# Tuning a minibinder against a bacterial DUF5615 protein

The surface this binder covered on its target, a bacterial DUF5615 domain-containing protein, was mostly helical and largely nonpolar. Two stretches far apart in sequence formed the patch, offering alanines, leucines and prolines alongside a few polar groups.

Target sequence: MARLLVDMNLSSEWITLLQAAGHQAVHWSEVGDPRAPDTDLMRWALNNGYAIFTHDLDFGTMLALSGAHGPSVLQVRCLNVLPDAIGPLVLSLLMTYAAEIDQGALVVADERRERVRILPLNRQG

Starting binder, 67 residues: QESWFIRTFIKAYESAPPEQRESIRRFFEKYLENFEDPDERERLKREIRRFIRRFEEEEERERRRRQ

The two are predicted to dock like this:
Amino acid sequence: MARLLVDMNLSSEWITLLQAAGHQAVHWSEVGDPRAPDTDLMRWALNNGYAIFTHDLDFGTMLALSGAHGPSVLQVRCLNVLPDAIGPLVLSLLMTYAAEIDQGALVVADERRERVRILPLNRQG
Amino acid sequence: QESWFIRTFIKAYESAPPEQRESIRRFFEKYLENFEDPDERERLKREIRRFIRRFEEEEERERRRRQ
């Protein structure tokens, strides 16, 4: 079971599917200012124990630059990101990488492949 | 030899609250329209239906054992 904050650029229809599949999910529009910067979403997600579900490249970039250990980010790179198009893919990723997402990870995926990077992303040492 | 699709369905179905299981079945069966090969679509549909039968039979057996 995952706890997901769904970014503004993804449909709220995701909430229905994710909750039906036994996950906790909220859309950012339900908890924050729709115009909030991505840093607000990251802070909220970290403070509340949520991973971020997004189509946006910016969250991965912020994790890399900051060296943060969280929040985890699930980033999909599909042309169509509606649940009808990629719902089973997203559910599969949550199942497969549950442990990594719980510990802190960036998961980037499309229909053909996924890459998982354990946080922090900046390489010190 | 189960596909990623069937494994994902099984996990979602088992994790769903009982009242949401029909919604999960309908969602995954509708998603089969994205598969171009009709033989694969029919095979996956049969696998979904077979799992549901086994799952419901096992729940009935557990109910009887508690009585």

All structures and binding outcomes here are predictions, with no experiments behind them. The binder met the target through its first two helices. A script chose the mutations, and each candidate was built from and compared with the best design so far, which I call the working design.

## Candidate 1

The binder's mutations were phenylalanine 5 to alanine and phenylalanine 27 to threonine. Phe5 had rested on target Pro88, while Phe27 had covered target Leu17, Pro83, Asp84, Gly87 and Pro88.

The binder bearing this pair was predicted to underperform the working design by far. It had no reliable bound pose, plausibly because removing two rings took away too much nonpolar surface.

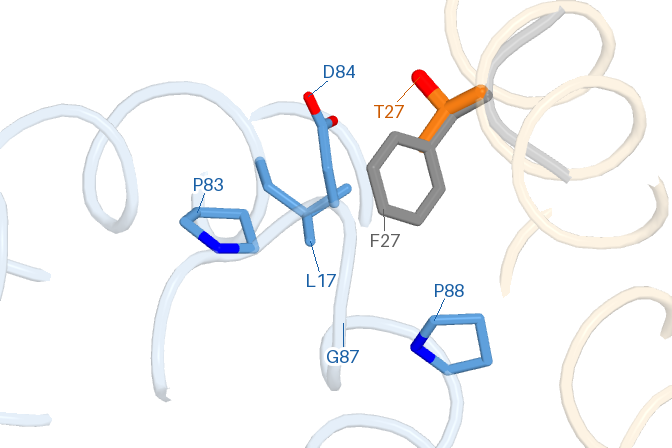
Phenylalanine 27 to threonine, overlaid on the earlier pose, with the old side chain gray, the new one orange, and target residues including Leu17, Pro83 and Pro88 blue. These views use one predicted model apiece and draw its polar contacts as dashes; only those that persist from model to model count as bonds in the text.

## Candidate 2

Phenylalanine 5 to tryptophan came with phenylalanine 27 to threonine. Both original rings had touched target Pro88.

These mutations were expected to weaken binding greatly. No dependable complex emerged, suggesting that a bigger ring at position 5 could not stand in for the one at 27.

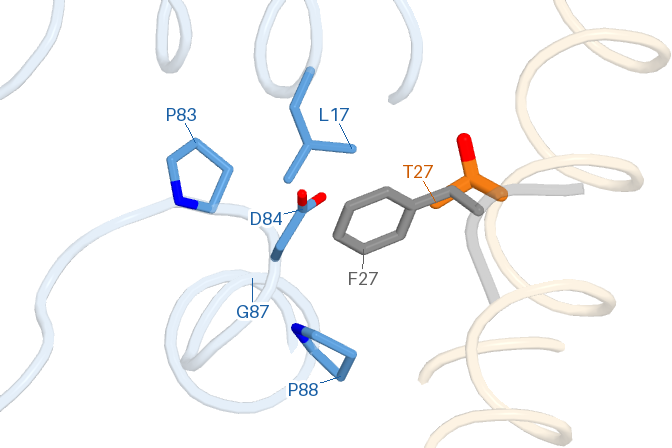
Phenylalanine 27 to threonine, overlaid on the earlier pose, beside target Leu17, Pro83 and Pro88.

## Candidate 3

This candidate combined isoleucine 24 to leucine with tyrosine 31 to phenylalanine. Ile24 had sat against target Ala20 and Ala21. Tyr31 had leaned on target Pro88 and hydrogen-bonded to the backbone of target Ala85.

Against the working design, the variant was predicted to bind far more weakly, and its placement was uncertain. Phenylalanine lacks the hydroxyl needed for that hydrogen bond, which is one possible cause.

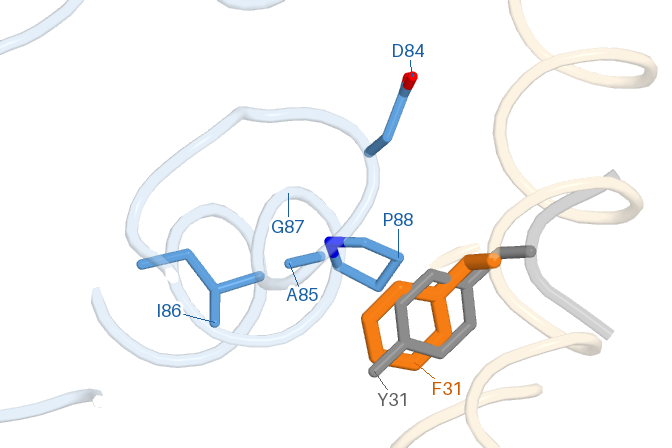
Tyrosine 31 to phenylalanine, with target Asp84 through Pro88.

## Candidate 4

Lysine 11 to glutamate changed a residue lying against target Met95, and tyrosine 31 to arginine replaced the ring beside target Ala85 and Pro88.

Following these mutations, modelled binding was much weaker, with no trustworthy pose. A flexible, charged arginine may be a poor substitute for a ring on proline, though the charge reversal could also have mattered.

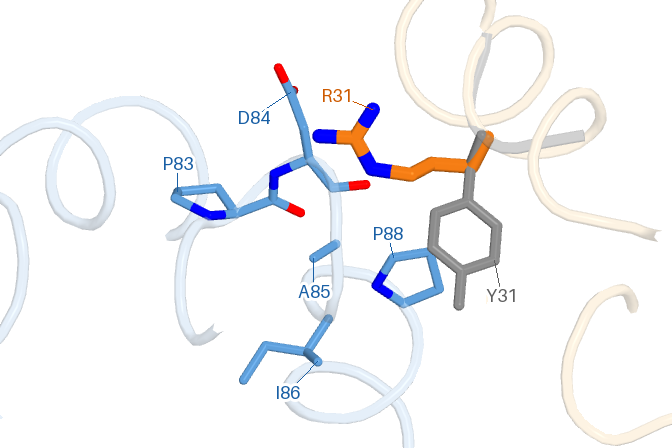
Tyrosine 31 to arginine, overlaid on the earlier pose, near target Asp84, Ala85 and Pro88.

## Candidate 5

Phenylalanine 28 to histidine and asparagine 34 to lysine both fell in the second helix. Phe28 had contacted target Pro88 and Leu91, whereas Asn34 had only grazed target Asp84 and Ala85.

What the pair did, basically, was sharply reduce predicted binding. The binder could not be placed with confidence, perhaps because polar histidine suits those hydrocarbon neighbors poorly.

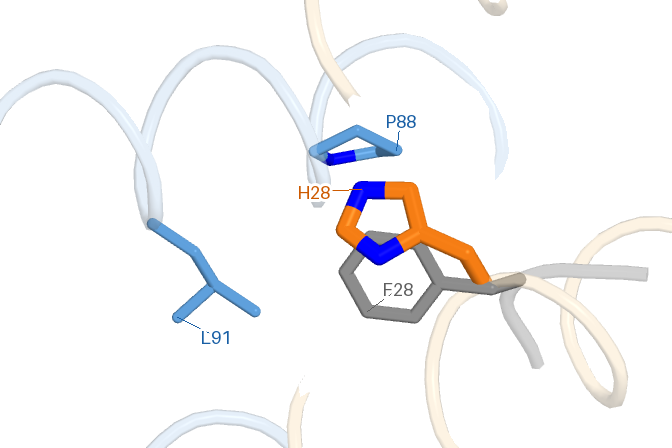
Phenylalanine 28 to histidine, with target Pro88 and Leu91.

## Candidate 6

Here the mutations were alanine 12 to valine and glutamine 20 to alanine. Ala12 had just reached target Ala21 and Leu91, and binder Gln20 had rested on target Ala20.

The binder carrying both was predicted to underperform the working design. Val12 sat more fully against its two neighbors, and the new alanine still met target Ala20, so the contacts did not explain the decline.

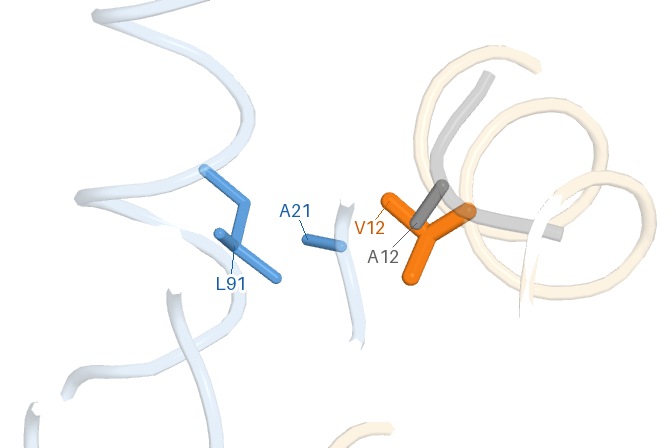
Alanine 12 to valine, with target Ala21 and Leu91.

## Candidate 7

Proline 17 to valine altered a binder loop residue that had skimmed target Gln19 and Ala20. Phenylalanine 28 to tyrosine added a hydroxyl to the ring on target Pro88 and Leu91.

The combination was expected to weaken binding severely, and it gave no credible pose. Burying a hydroxyl without a partner is costly, and losing proline can loosen a loop; either might have contributed.

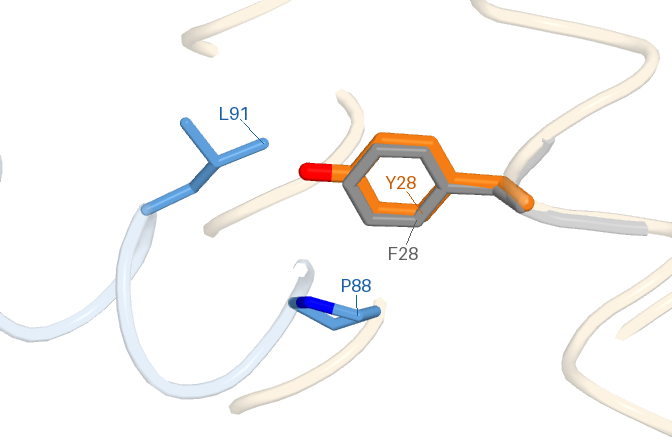
Phenylalanine 28 to tyrosine, overlaid on the earlier pose, beside target Pro88 and Leu91.

## Candidate 8

Phenylalanine 27 to valine joined phenylalanine 28 to tyrosine. Together, the old rings had spanned the target patch from Leu17 across Pro88 to Leu91.

Set against the working design, this variant had far weaker computed binding and no settled position. Valine is nonpolar but short, so lost reach may have compounded the added polarity next door.

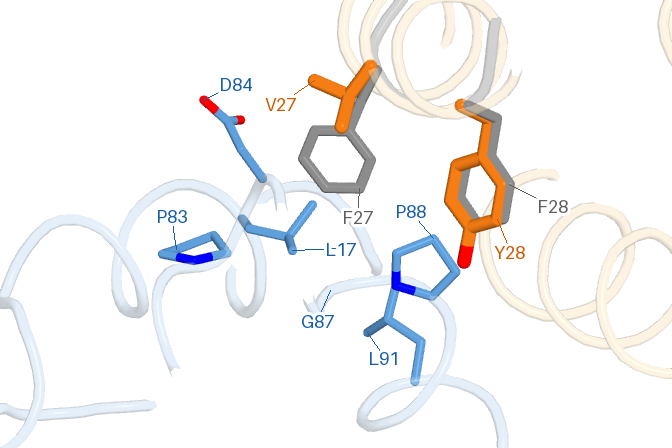
Phenylalanine 27 to valine and phenylalanine 28 to tyrosine, overlaid on the earlier pose, with target Leu17, Pro88 and Leu91.

## Candidate 9

The first helix received tryptophan 4 to phenylalanine and threonine 8 to alanine. Trp4 had covered target Pro88, Leu89 and Ser92. Thr8 had touched target Leu91 and Ser92, hydrogen-bonding to the serine.

After these mutations, the binder was predicted to hold the target much more weakly. No reliable pose remained, possibly because both side chains shrank and left less surface for packing.

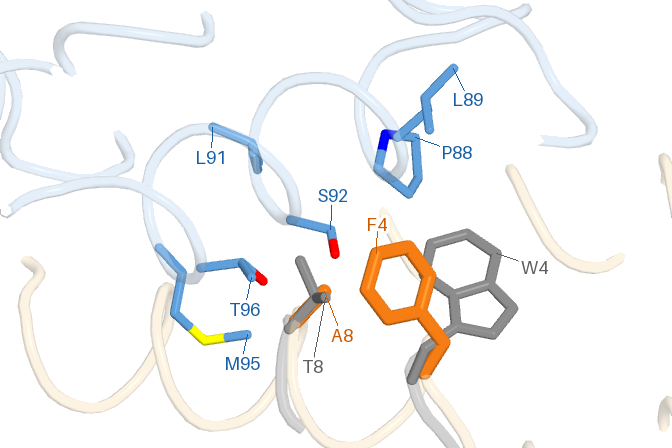
Tryptophan 4 to phenylalanine and threonine 8 to alanine, overlaid on the earlier pose, near target Pro88, Leu89, Leu91 and Ser92.

## Candidate 10

Isoleucine 24 to valine shortened the side chain on target Ala20 and Ala21. Tyrosine 31 to phenylalanine removed the hydroxyl bonded to target Ala85.

The basic effect was a large drop in predicted binding, with the bound arrangement unresolved. The missing hydrogen bond was again a suspect, though not separable from the change at 24.

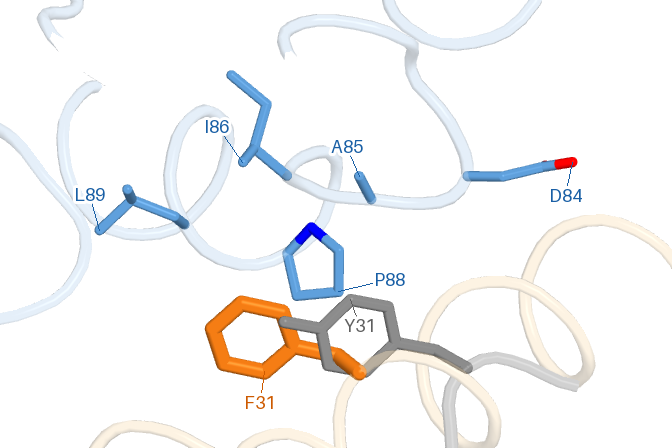
Tyrosine 31 to phenylalanine, near target Asp84, Ala85 and Pro88.

## Candidate 11

Glutamine 20 to arginine was paired with asparagine 34 to valine. The glutamine had contacted target Ala20, and the asparagine had brushed target Asp84 and Ala85.

This binder fell far short of the working design in the prediction. Without a dependable pose, contacts offered no explanation, although valine's modest liking for helices might have played a part.

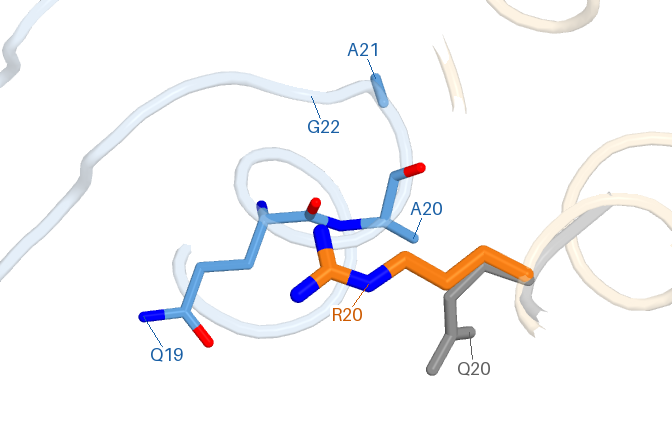
Glutamine 20 to arginine, overlaid on the earlier pose, with target Gln19 through Gly22.

## Candidate 12

Serine 15 to tryptophan enlarged a residue in faint contact with target Ala21 and Gly22. Tyrosine 31 to phenylalanine accompanied it, at the site facing target Ala85 and Pro88.

The pair was expected to weaken binding substantially. Yet Trp15 reached target His23 and Met95, binder Thr8 also met that methionine, and Phe31 lay against target Asp84, Ala85 and Pro88. The extra packing may not have repaid the lost hydrogen bond.

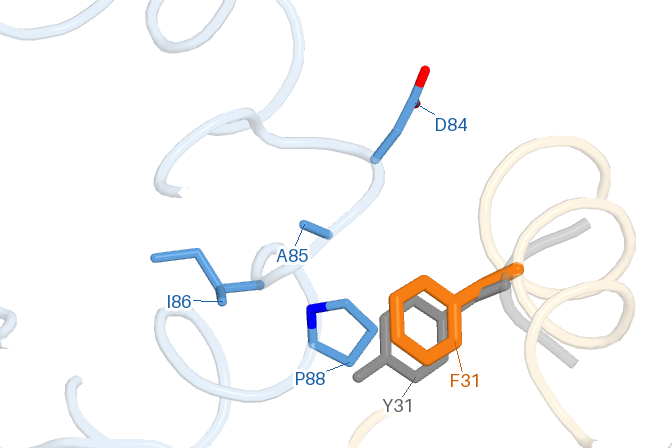
Tyrosine 31 to phenylalanine, with target Asp84, Ala85, Ile86 and Pro88.

## Candidate 13

Alanine 12 to valine came with serine 23 to threonine. Ala12 had lightly touched target Ala21 and Leu91, while Ser23 had made no consistent contact.

Compared with the working design, the variant was predicted to bind far more tightly, and both mutations were carried forward. Val12 nestled against target Ala21 and Leu91, and Thr23 met target Ala20. Binder Pro17 gained target Gly22, contact with target Asp84 passed from Phe27 to Tyr31, and Thr8 lost target Leu91.

Small nonpolar additions probably improved the fit over the target's alanines. Since Val12 also appeared in candidate 6, its partner mutation evidently mattered.

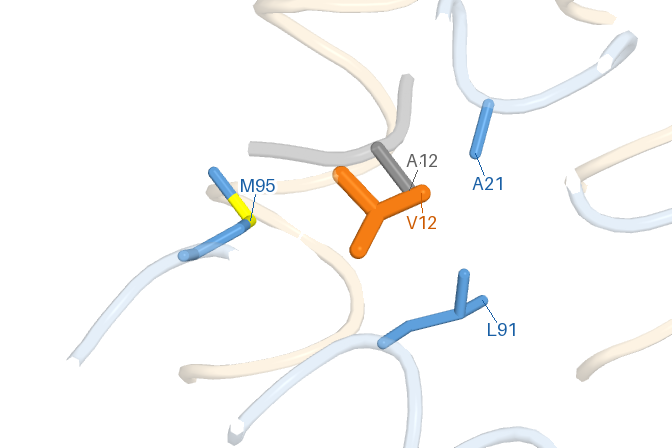
Alanine 12 to valine, with target Ala21, Leu91 and Met95.

## Candidate 14

The new working design received phenylalanine 27 to threonine and tyrosine 31 to phenylalanine. Phe27 had covered target Leu17, Pro83, Gly87 and Pro88. Tyr31 had contacted target Asp84, Ala85 and Pro88, with its hydrogen bond intact.

Following these changes, computed binding was much weaker. Thr27 kept only target Leu17 and Pro88, and Phe31 only Pro88. Binder Trp4, Pro17 and Thr23 also lost contacts, suggesting that the disturbance spread across the interface.

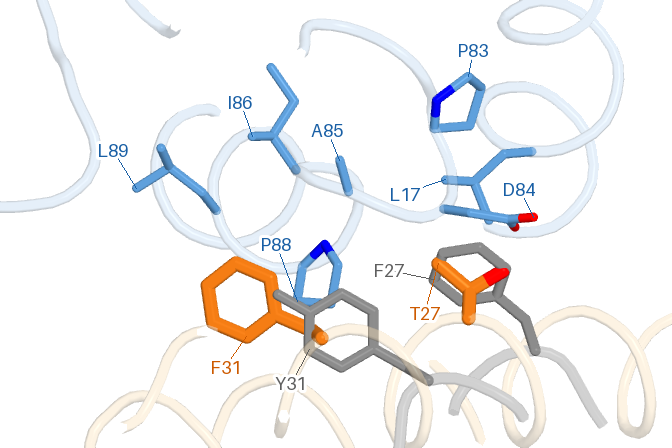
Phenylalanine 27 to threonine and tyrosine 31 to phenylalanine, near target Leu17, Pro83, Ala85 and Pro88.

## Candidate 15

Isoleucine 24 to phenylalanine put a ring where the binder had met target Ala20 and Ala21. Tyrosine 31 to phenylalanine changed the partner of target Ala85.

What this did, in essence, was cut predicted binding steeply. Phe24 additionally reached target Leu17 and Leu91, but Phe31 shifted to target Ile86, Pro88 and Leu89 without a hydrogen bond. Binder Trp4, Val12 and Pro17 lost contacts while others gained them, so the added bulk may have repositioned the binder.

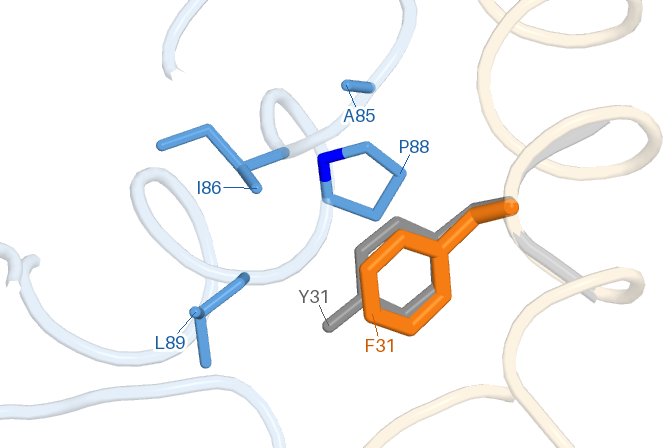
Tyrosine 31 to phenylalanine, with the old binder overlaid on the new pose, near target Ala85, Ile86, Pro88 and Leu89.

## Candidate 16

Glutamine 20 to alanine, at the contact with target Ala20, accompanied tyrosine 31 to phenylalanine, at the hydrogen bond to target Ala85.

The resulting binder was predicted to underperform the working design. The alanine preserved its predecessor's contact, and Phe31 touched target Ala85, Ile86 and Pro88. Binder Thr8 gained a hydrogen bond to target Ser92, which apparently did not offset the losses, including the tyrosine's bond.

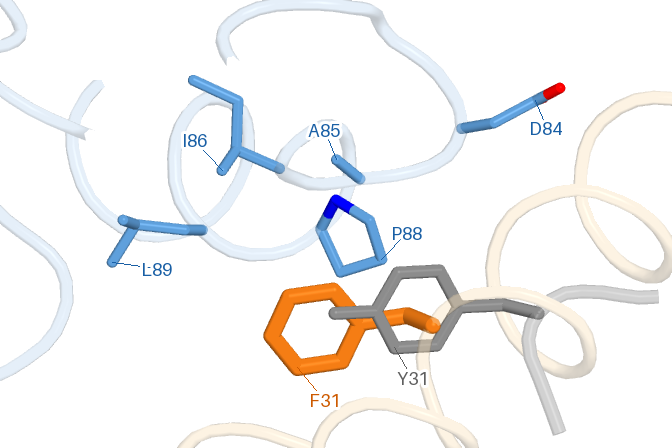
Tyrosine 31 to phenylalanine, beside target Ala85, Ile86 and Pro88.

## Candidate 17

Isoleucine 24 to leucine came with lysine 45 to leucine. Ile24 had rested on target Ala20 and Ala21, while Lys45, in the third helix, had no lasting target contact.

These mutations were expected to leave binding about as it was, and neither was kept. Leu24 met the same alanines, and Leu45 stayed unengaged. That tolerance pointed toward the tyrosine mutation as candidate 3's problem, although the background differed.

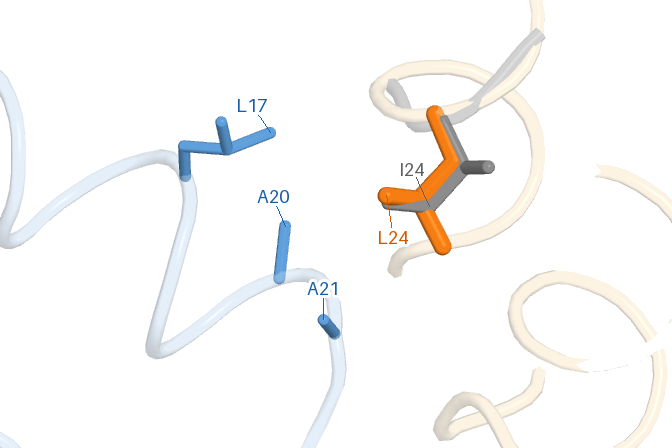
Isoleucine 24 to leucine, with target Leu17, Ala20 and Ala21.

## Candidate 18

Glutamine 20 to glycine was combined with lysine 30 to arginine. Gln20 had leaned on target Ala20, and Lys30 had lacked a stable target partner.

Versus the working design, the variant was predicted to bind more tightly, and both mutations were kept. Arg30 formed a salt bridge with target Asp84, while Gly20 only grazed target Ala20. Contact with target Ala21 passed from binder Val12 to Ala16. Arginine's long, charged side chain pairs well with a carboxylate, making the bridge a plausible cause, but neither mutation was tested alone.

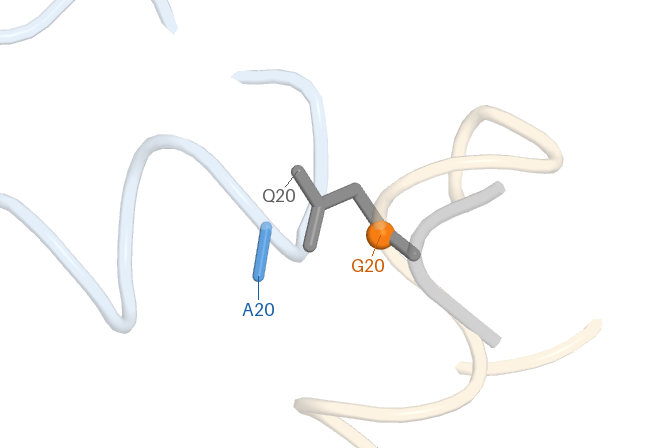
Glutamine 20 to glycine, with target Ala20.

## What this target wants from a binder

The best design combined alanine 12 to valine, glutamine 20 to glycine, serine 23 to threonine and lysine 30 to arginine. Its interface was confidently modelled, and its predicted binding was far better than at the start.

Final sequence: QESWFIRTFIKVYESAPPEGRETIRRFFERYLENFEDPDERERLKREIRRFIRRFEEEEERERRRRQ

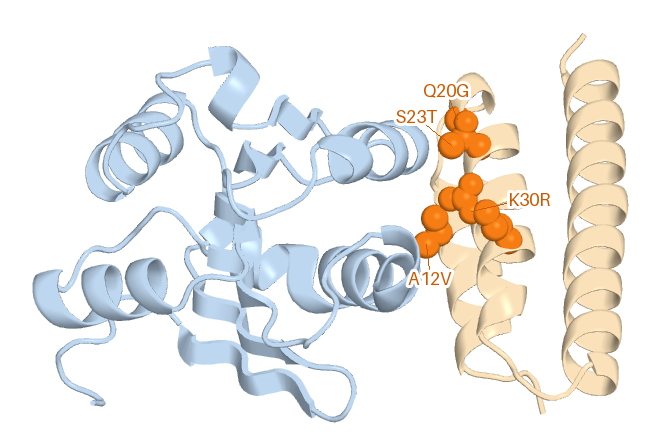
The whole final complex, with the target pale blue, the binder pale orange, and side chains that differ from the start as orange spheres.

Because mutations came in pairs, preferences at single positions are inferences. The predictions favored aromatic binder residues around target Pro88: Trp4, Phe27, Phe28 and Tyr31. Tyrosine appeared especially suitable at 31, where it also hydrogen-bonded to the target backbone at Ala85. Every candidate with phenylalanine there fared worse.

Around that core, they favored modest side chains with nonpolar surface: Val12 on target Leu91 and Met95, Thr23 on target Ala20, and isoleucine or leucine at 24 over the target's alanines. Binder Thr8 and Lys11 stayed against target Ser92 and Met95, respectively. Target Asp84 was served by polar partners, with Arg30 pairing with its charge and Asn34 bonding to its backbone.

The predictions argued against shrinking Phe27, adding polarity at binder position 28, removing Tyr31's hydroxyl or trimming Trp4 and Thr8 together. Extra bulk at binder positions 15 or 24 did not make up for losing that hydroxyl.